# A nanobody against a Paenibacillus serine/threonine protein kinase

The surface this nanobody covers is made of helices and a short loop, where leucines and isoleucines lie among polar and charged side chains. It belongs to a serine/threonine protein kinase from an unclassified Paenibacillus, and the sequence used may be one domain of that protein. Nothing here was measured: every structure and outcome comes from computational prediction.

Target sequence: MSYVKYGIRPEFVERVKLKLKNPAVKDRIKLLVNGITKYDLADRAKVKKLVRNGASILQEKLTDTQEEQLVQFVLSLKIDPNNTFHLIKLWGMFR

Starting nanobody: QVQLVESGGGLVQPGRSLRLSCAASGYVFDIFYAAWYRQAPGKQRELVASIGLFSGIKYADSVKGRFTISRDNGKNTVYLQMNSLKPEDTAVYYCNVAGAAYWGQGTQVTVSS

Co-folded model of the target and the binder:
Amino acid sequence: MSYVKYGIRPEFVERVKLKLKNPAVKDRIKLLVNGITKYDLADRAKVKKLVRNGASILQEKLTDTQEEQLVQFVLSLKIDPNNTFHLIKLWGMFR
Amino acid sequence: QVQLVESGGGLVQPGRSLRLSCAASGYVFDIFYAAWYRQAPGKQRELVASIGLFSGIKYADSVKGRFTISRDNGKNTVYLQMNSLKPEDTAVYYCNVAGAAYWGQGTQVTVSS
């Protein structure tokens, strides 16, 4: 579980997964990420906005440390949203 | 919770302009997605314009070149500038921001001679 290396707790990840089962939450996250590119996901300022807005939708209050851990984790993924193998790998990481 | 108040509608003649406002209150965050919808009597609610954090700005074909969506995150407000209004623009206009769970009451726009 690569996210544990960044200090992100499994309990937080499982809580997020449960909240994402709510269709209204899922739809809002889809709106947030709509149009996102690999260049956005490599840009720290844009990833910080992604994390802050994602946490707000999920009603998760993040400390500054938790926010930074999530930012660094997302940057480390180097995901190309248009690459199906990247998306499959990402999904498998959180099974 | 995010609360939405639409305003700026009214009765205007064809060719005139209106500026709609949507004030959002509640969560402390940037407005990352906002959209204006409209619903005319007997018709389905349709997307008019949207602005997204990564997706940019989109317009319905019927309003391109006449309507402009914008946002002011300092005021948590989304705008729809409507120029060259036509009778077919007559509808109740609703805004939606991604943090909002509900629609507001909307603001009526009536374009008639």
């Amino acid at each position: 579980m690569s996210y544990v290396k960044y200090g992100i707790r499994p309990e937080f990840v499982e809580r997020v997964k449960l909240k994402l089962k709510n269709p209204a939450v899922k739809d809002r996250i889809k709106l947030l990420v709509n149009g996102i590119t690999k260049y956005d996901l490599a840009d720290r300022a844009k990833v910080k906005k992604l994390v802050r807005n994602g946490a707000s939708i999920l009603q998760e209050k993040l400390t500054d440390t938790q926010e930074e851990q999530l930012v660094q984790f997302v940057l480390s993924l180097k995901i190309d949203p248009n690459n199906t193998f990247h998306l499959i790998k990402l999904w498998g990481m959180f099974r | 919770q995010v609360q939405l108040v639409e305003s700026g509608g009214g009765l205007v003649q064809p060719g005139r302009s209106l500026r709609l406002s949507c004030a959002a209150s509640g969560y402390v965050f940037d407005i990352f997605y906002a959209a204006w919808y409209r619903q005319a009597p007997g018709k389905q609610r349709e997307l008019v314009a949207s602005i997204g954090l990564f997706s940019g700005i989109k317009y319905a074909d019927s309003v391109k070149g006449r309507f402009t969506i914008s946002r002011d995150n300092g005021k948590n407000t989304v705008y729809l500038q409507m120029n060259s209004l036509k009778p077919e623009d007559t509808a109740v206009y609703y805004c939606n921001v991604a943090g909002a769970a509900y629609w507001g009451q909307g603001t009526q726009v009536t374009v008639s001679s």

Numbering runs sequentially along each chain and follows no antibody scheme. At the start, the binder's CDR1 loop places Phe29 on target Ser56, Phe32 against target Leu31, Leu32, Asn53 and Ile57, and Tyr33 on target Leu31. In CDR2, Leu53 meets target Lys49, Phe54 lies over target Ile36 and its surroundings, and Ser55 makes a backbone hydrogen bond with target Asn34.

Each trial changes the binder and is compared with the parent, the best design up to that point.

## Trial 1

Changing alanine 98 to asparagine in CDR3 is predicted to strengthen binding. Both side chains only graze target Arg28 and Leu31, so the contacts do not explain the gain. This variant becomes the parent.

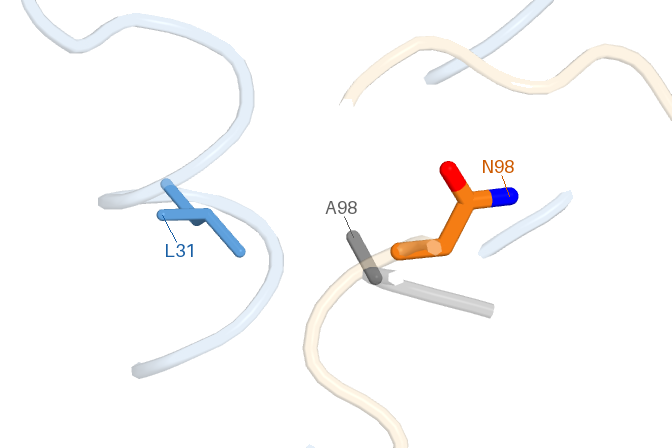
Alanine 98 to asparagine near target Leu31, with the old side chain gray, the new one orange and the target blue. Here and below, any dashes link polar atoms that lie close in one sampled model; the text goes by what most predictions agree on, which may be fewer bonds.

## Trial 2

With aspartate 30 to glutamine in CDR1 and leucine 53 to isoleucine in CDR2, computed binding stays about level. Gln30 hydrogen-bonds to target Asn53, and Ile53 reaches target Leu50 as well as Lys49. Binder Phe29 and Tyr33 also gain contacts, but Phe32 and Phe54 lose some, so the effects may cancel. The parent stays.

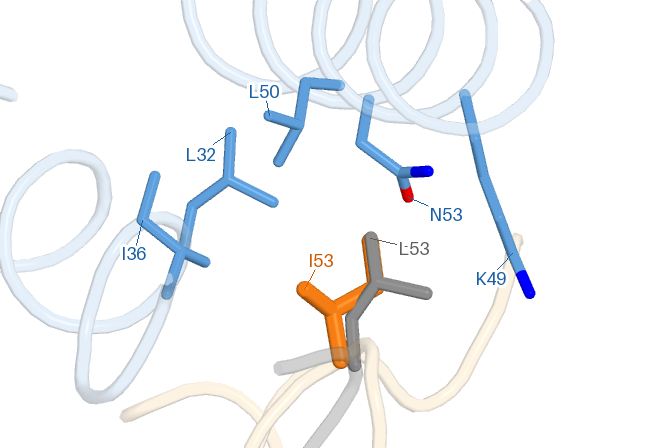
Leucine 53 to isoleucine among target Leu32, Ile36, Lys49, Leu50 and Asn53.

## Trial 3

Phenylalanine 54 to asparagine, together with glycine 99 to alanine, makes the modelled interaction much weaker. The variant has no reliable bound position. Phe54 covered target Val33, Gly35, Ile36, Asp40 and Leu50, whereas Gly99 in CDR3 hardly met the target. Losing the ring is the likelier cause, though this pair cannot establish that.

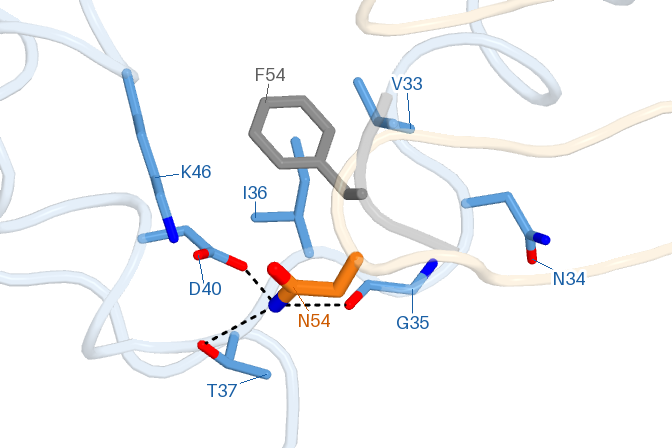
Phenylalanine 54 to asparagine beside target Val33, Gly35, Ile36 and Asp40.

## Trial 4

Aspartate 30 to glutamine, now alone, ranks about the same as the parent. The longer, neutral side chain again turns a marginal contact with target Asn53 into a hydrogen bond. Such a bond may gain little over bonding to water, and Asp30 is retained.

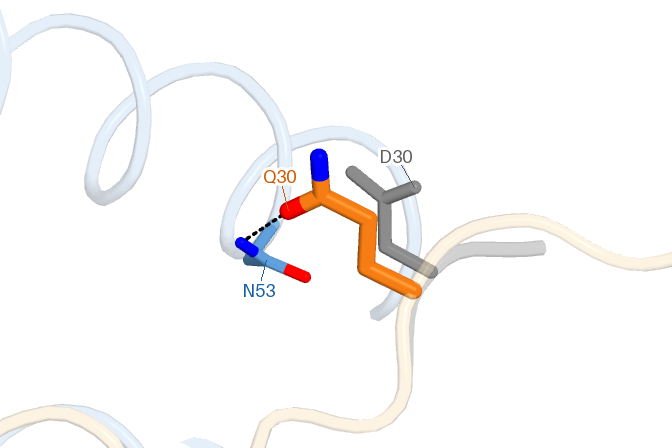
Aspartate 30 to glutamine next to target Asn53.

## Trial 5

When tyrosine 33 goes to tryptophan and glycine 52 to asparagine, computed binding goes up. Trp33 keeps an aromatic ring on target Leu31. Where glycine made no steady contact, Asn52 in CDR2 hydrogen-bonds to the backbone of target Asn34 and Gly35; loops often leave backbone groups free for an amide to bind.

Binder Leu53 also gains target Leu32 and Leu50, while Phe32 and Phe54 give up some contacts. The credit cannot be divided between the changes, and both are carried forward.

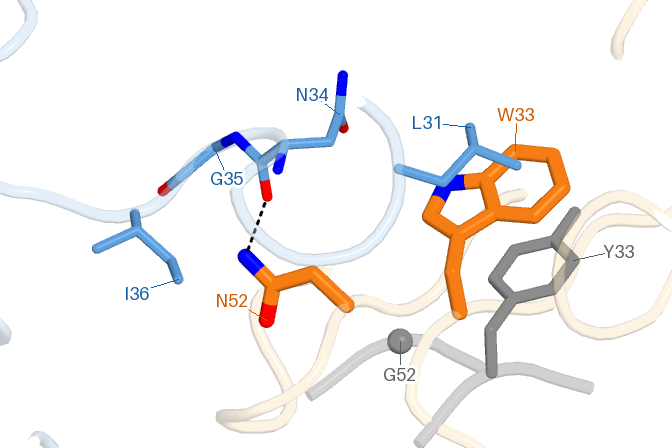
Tyrosine 33 to tryptophan and glycine 52 to asparagine beside target Leu31, Asn34, Gly35 and Ile36.

## Trial 6

Leucine 53 to isoleucine, made alone in this new parent, ranks higher. The side chain keeps target Lys49 and Leu50 and trades target Leu32 for Asn53. Binder Phe32 regains target Asn53, and Phe54 gains target Leu50. Branching closer to the backbone may help the neighbouring rings settle.

The same change brought no net gain alongside Gln30 in trial 2, which suggests that context matters. Ile53 joins the parent.

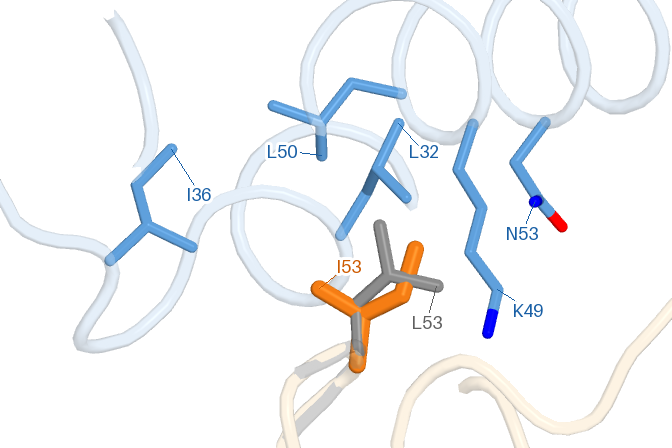
Leucine 53 to isoleucine with target Leu32, Ile36, Lys49, Leu50 and Asn53.

## Trial 7

Tryptophan 33 to leucine plus phenylalanine 54 to aspartate is predicted to weaken binding greatly. No dependable pose emerges. In the parent, Trp33 rests on target Leu31 and Asn34, and Phe54 on target Ile36, Asp40, Lys46, Lys49 and Leu50. Both rings are gone, and a carboxylate near target Asp40 could add repulsion, but either change might be responsible.

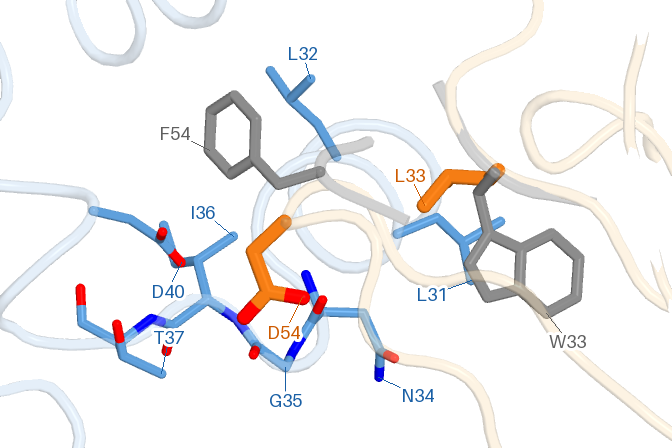
Tryptophan 33 to leucine and phenylalanine 54 to aspartate, overlaid on the parent's pose near target Leu31, Asn34, Ile36 and Asp40.

## Trial 8

After tryptophan 33 to glutamate, computed binding goes down sharply. Glu33 still touches target Leu31 but no longer Asn34, and binder Phe29 loses its hold on target Arg52, Asn53 and Ser56. A charged, flexible chain is probably a poor substitute for a broad ring against leucine, and the disturbance seems to spread along CDR1.

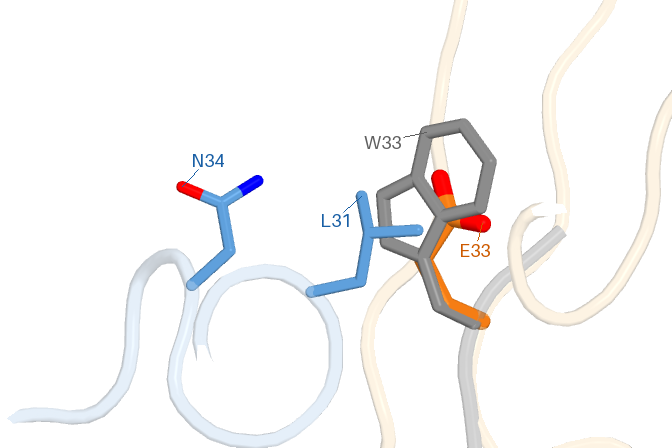
Tryptophan 33 to glutamate beside target Leu31 and Asn34.

## Trial 9

Asparagine 52 to glutamate ranks far lower. Glu52 makes a hydrogen bond to target Asn34, but the bonds to the backbone of Asn34 and Gly35 disappear. Binder Trp33, Ile53 and Phe54 each lose a contact, although Phe54 picks up target Leu32. Glutamate is longer and cannot donate hydrogen bonds, so it likely fits this loop less well than the short amide.

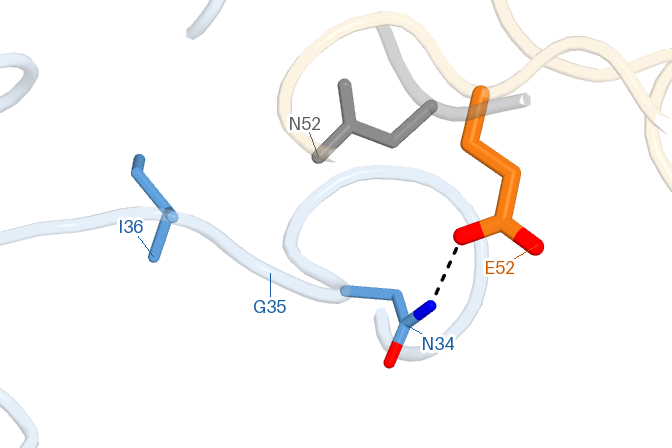
Asparagine 52 to glutamate at target Asn34, Gly35 and Ile36.

## Trial 10

The modelled interaction gets weaker with asparagine 98 to aspartate. Asp98 gains a backbone hydrogen bond to target Arg28, yet binder Phe29 comes away from target Arg52, Asn53 and Ser56. An acid near an arginine looks attractive, but the local gain may come at the expense of how CDR1 sits.

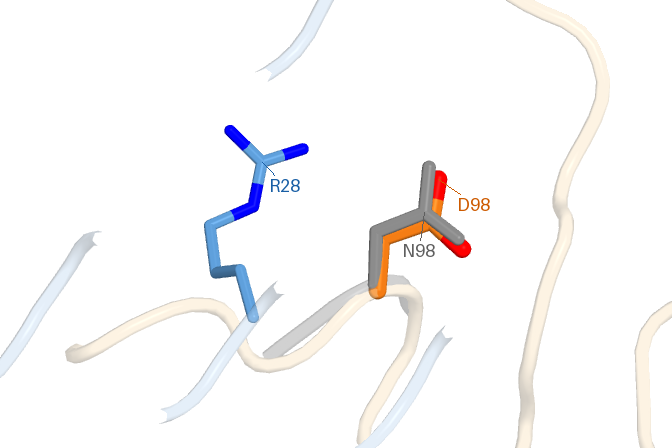
Asparagine 98 to aspartate near target Arg28.

## Trial 11

Pairing tryptophan 33 to arginine with asparagine 52 to threonine lowers computed binding steeply. Arg33 keeps only target Leu31, and Thr52 makes no lasting contact, perhaps because it is too short. Both positions thus let go of the target loop at Asn34, and their shares of the loss cannot be separated.

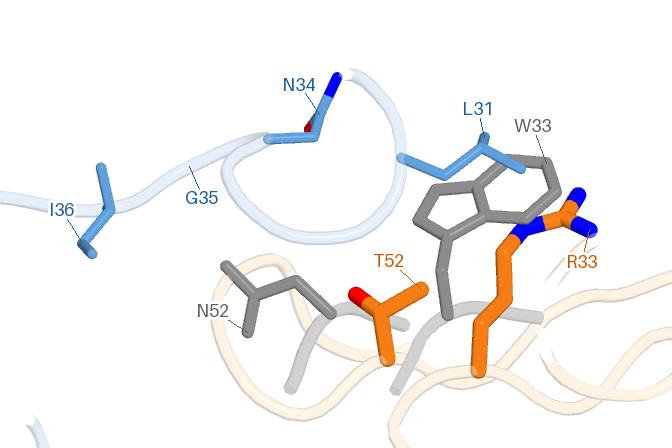
Tryptophan 33 to arginine and asparagine 52 to threonine beside target Leu31, Asn34 and Gly35.

## Trial 12

Phenylalanine 54 to arginine is predicted to weaken binding severely, and no convincing pose remains. Arginine could in principle pair with target Asp40, but it would also face target Lys46 and Lys49 and cover Ile36 and Leu50 poorly. This single change supports the suspicion from trials 3 and 7 that the site needs a nonpolar side chain.

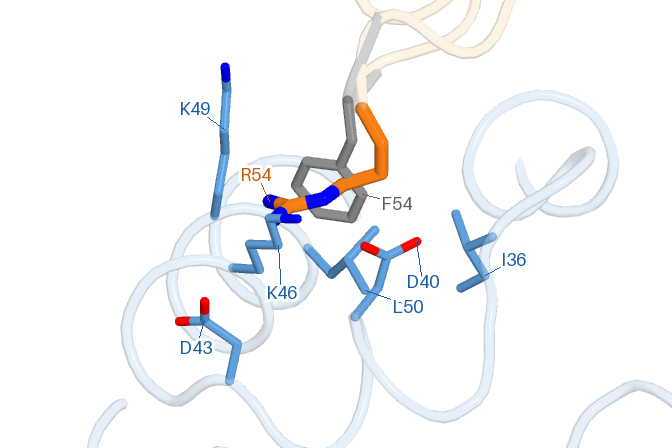
Phenylalanine 54 to arginine, overlaid on the parent's pose among target Ile36, Asp40, Lys46, Lys49 and Leu50.

## Trial 13

With phenylalanine 32 to lysine and asparagine 98 to glutamine, the design ranks far lower. Neither new side chain holds a steady contact, and the binder shifts: Trp33 moves onto target Leu32 and Ile57, which Phe32 used to cover, and Phe29 loses its contacts. Lysine plausibly suits that hydrophobic patch poorly, though Gln98 may contribute.

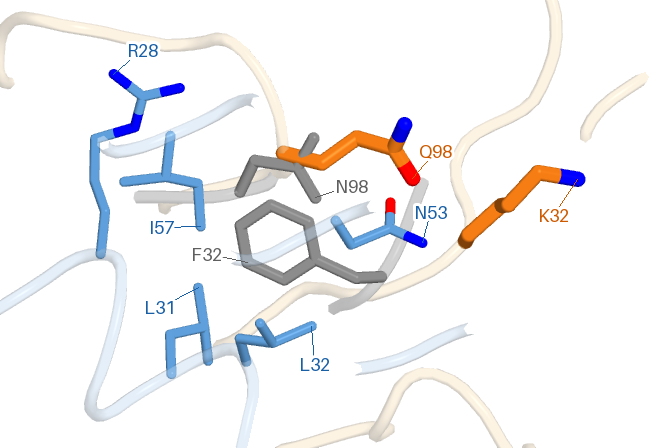
Phenylalanine 32 to lysine and asparagine 98 to glutamine near target Arg28, Leu31, Leu32 and Ile57.

## Trial 14

Phenylalanine 29 to valine, combined with tryptophan 33 to isoleucine, leaves the modelled interaction much weaker. Val29 keeps none of the ring's contacts with target Arg52, Asn53 and Ser56, and Ile33 holds only target Leu31. Binder Asp30 loses the hydrogen bond it makes to target Asn53 in the parent, and Phe32 also parts from that residue. Both replacements are hydrophobic, so lost size or flatness may be the problem at one or both positions.

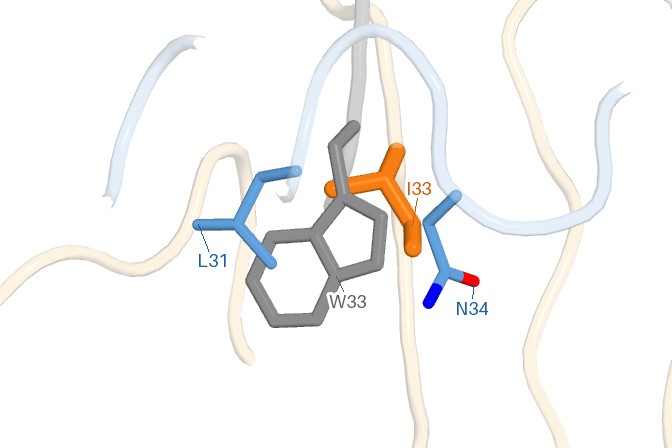
Tryptophan 33 to isoleucine beside target Leu31 and Asn34.

## Trial 15

Computed binding drops a long way with phenylalanine 32 to methionine. Met32 keeps target Leu32, Asn53 and Ile57 but misses Leu31, and binder Phe29 again lifts off the target. Hydrophobicity alone seems insufficient here; a rigid ring may both span the patch and brace CDR1.

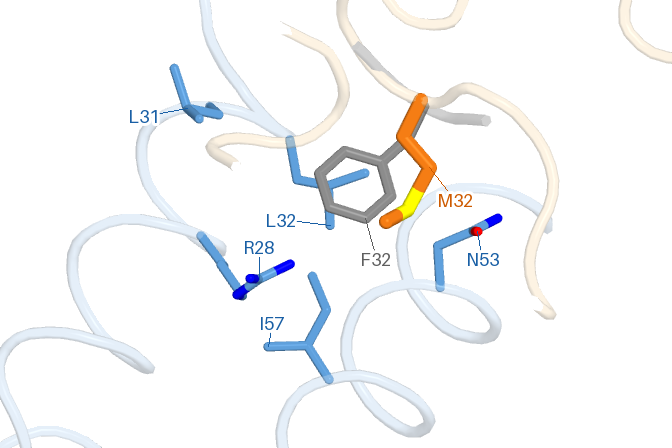
Phenylalanine 32 to methionine among target Leu31, Leu32, Asn53 and Ile57.

## Trial 16

Phenylalanine 32 to isoleucine with asparagine 52 to aspartate also ranks far below the parent. Ile32 keeps target Leu31, Leu32 and Asn53 but falls short of Ile57. Asp52 has asparagine's shape without its hydrogen-bond donor, and only brushes target Asn34 and Gly35. Either loss could account for the result.

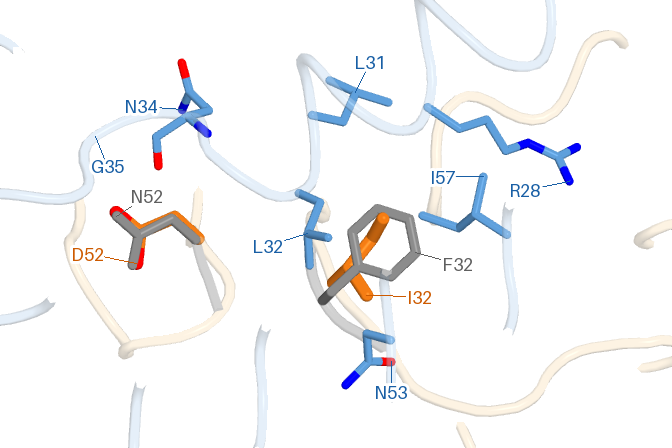
Phenylalanine 32 to isoleucine and asparagine 52 to aspartate with target Leu31, Leu32, Asn34, Gly35 and Ile57.

## Trial 17

Making both isoleucine 53 to phenylalanine and phenylalanine 54 to tyrosine is predicted to weaken binding substantially. Phe53 retains only target Lys49. Tyr54 keeps target Ile36 and Asp40 but exchanges Lys46, Lys49 and Leu50 for Val33 and Gly35. Binder Asn52 leaves the target loop and bonds to the backbone of target Leu31. Added bulk at either position may displace CDR2.

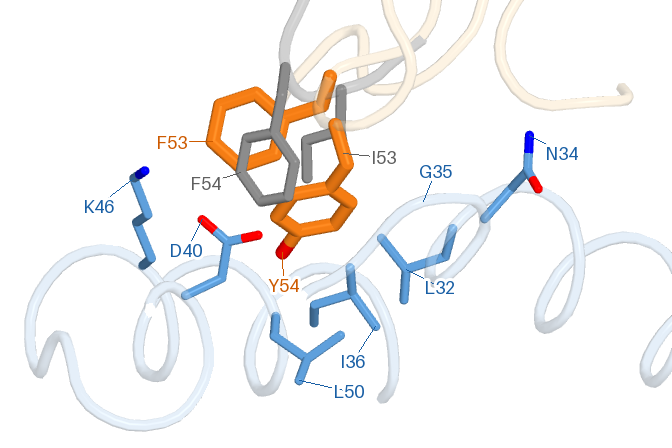
Isoleucine 53 to phenylalanine and phenylalanine 54 to tyrosine near target Ile36, Asp40 and Leu50, with the parent overlaid on the new pose.

## Trial 18

Phenylalanine 29 to histidine leaves computed binding essentially unchanged. His29 stays on target Ser56, loses Arg52, and hydrogen-bonds to target Asn53 in place of packing against it. Binder Trp33 loses target Asn34 at no evident cost. This polar stretch of helix apparently accepts either ring, and the parent keeps Phe29.

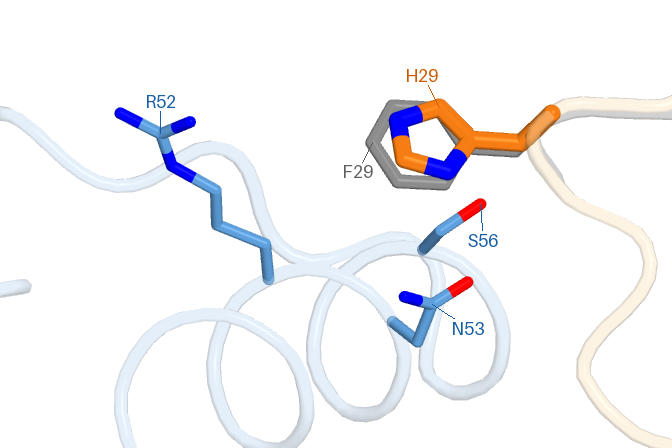
Phenylalanine 29 to histidine beside target Arg52, Asn53 and Ser56.

## The final design

The best design is the one from trial 6, carrying Trp33, Asn52, Ile53 and Asn98. It ranks far higher than the starting nanobody, and its interface is predicted with confidence.

Final nanobody: QVQLVESGGGLVQPGRSLRLSCAASGYVFDIFWAAWYRQAPGKQRELVASINIFSGIKYADSVKGRFTISRDNGKNTVYLQMNSLKPEDTAVYYCNVNGAAYWGQGTQVTVSS

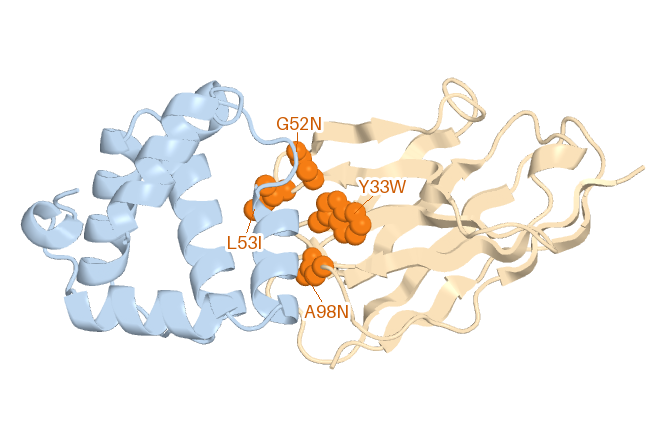
The final complex, with the target pale blue, the binder pale orange and the side chains that differ from the start as orange spheres.

## What this target wants from a binder

The predictions favor an interface carried by CDR1 and CDR2, with phenylalanine at two hydrophobic patches. Binder Phe32 spans target Leu31, Leu32 and Ile57, and binder Phe54 covers target Ile36 and Leu50. Between them, the predictions favor a large aromatic such as Trp33 on target Leu31, a short neutral amide at binder position 52 for the backbone of target Asn34 and Gly35, and, in that setting, isoleucine over leucine at binder position 53.

The edge near target Asn53 and Ser56, where binder Tyr27 and Asp30 make hydrogen bonds, looks more tolerant. Histidine serves about as well as phenylalanine at binder position 29, and glutamine matched aspartate at 30 in an earlier parent. At binder position 98, asparagine ranks above alanine and aspartate despite little contact.

The predictions argue against charge at binder positions 32, 33, 52 and 54, against replacing the interface rings with aliphatic chains, and against enlarging positions 53 and 54 together. They also give little reward for a new hydrogen bond that costs packing elsewhere.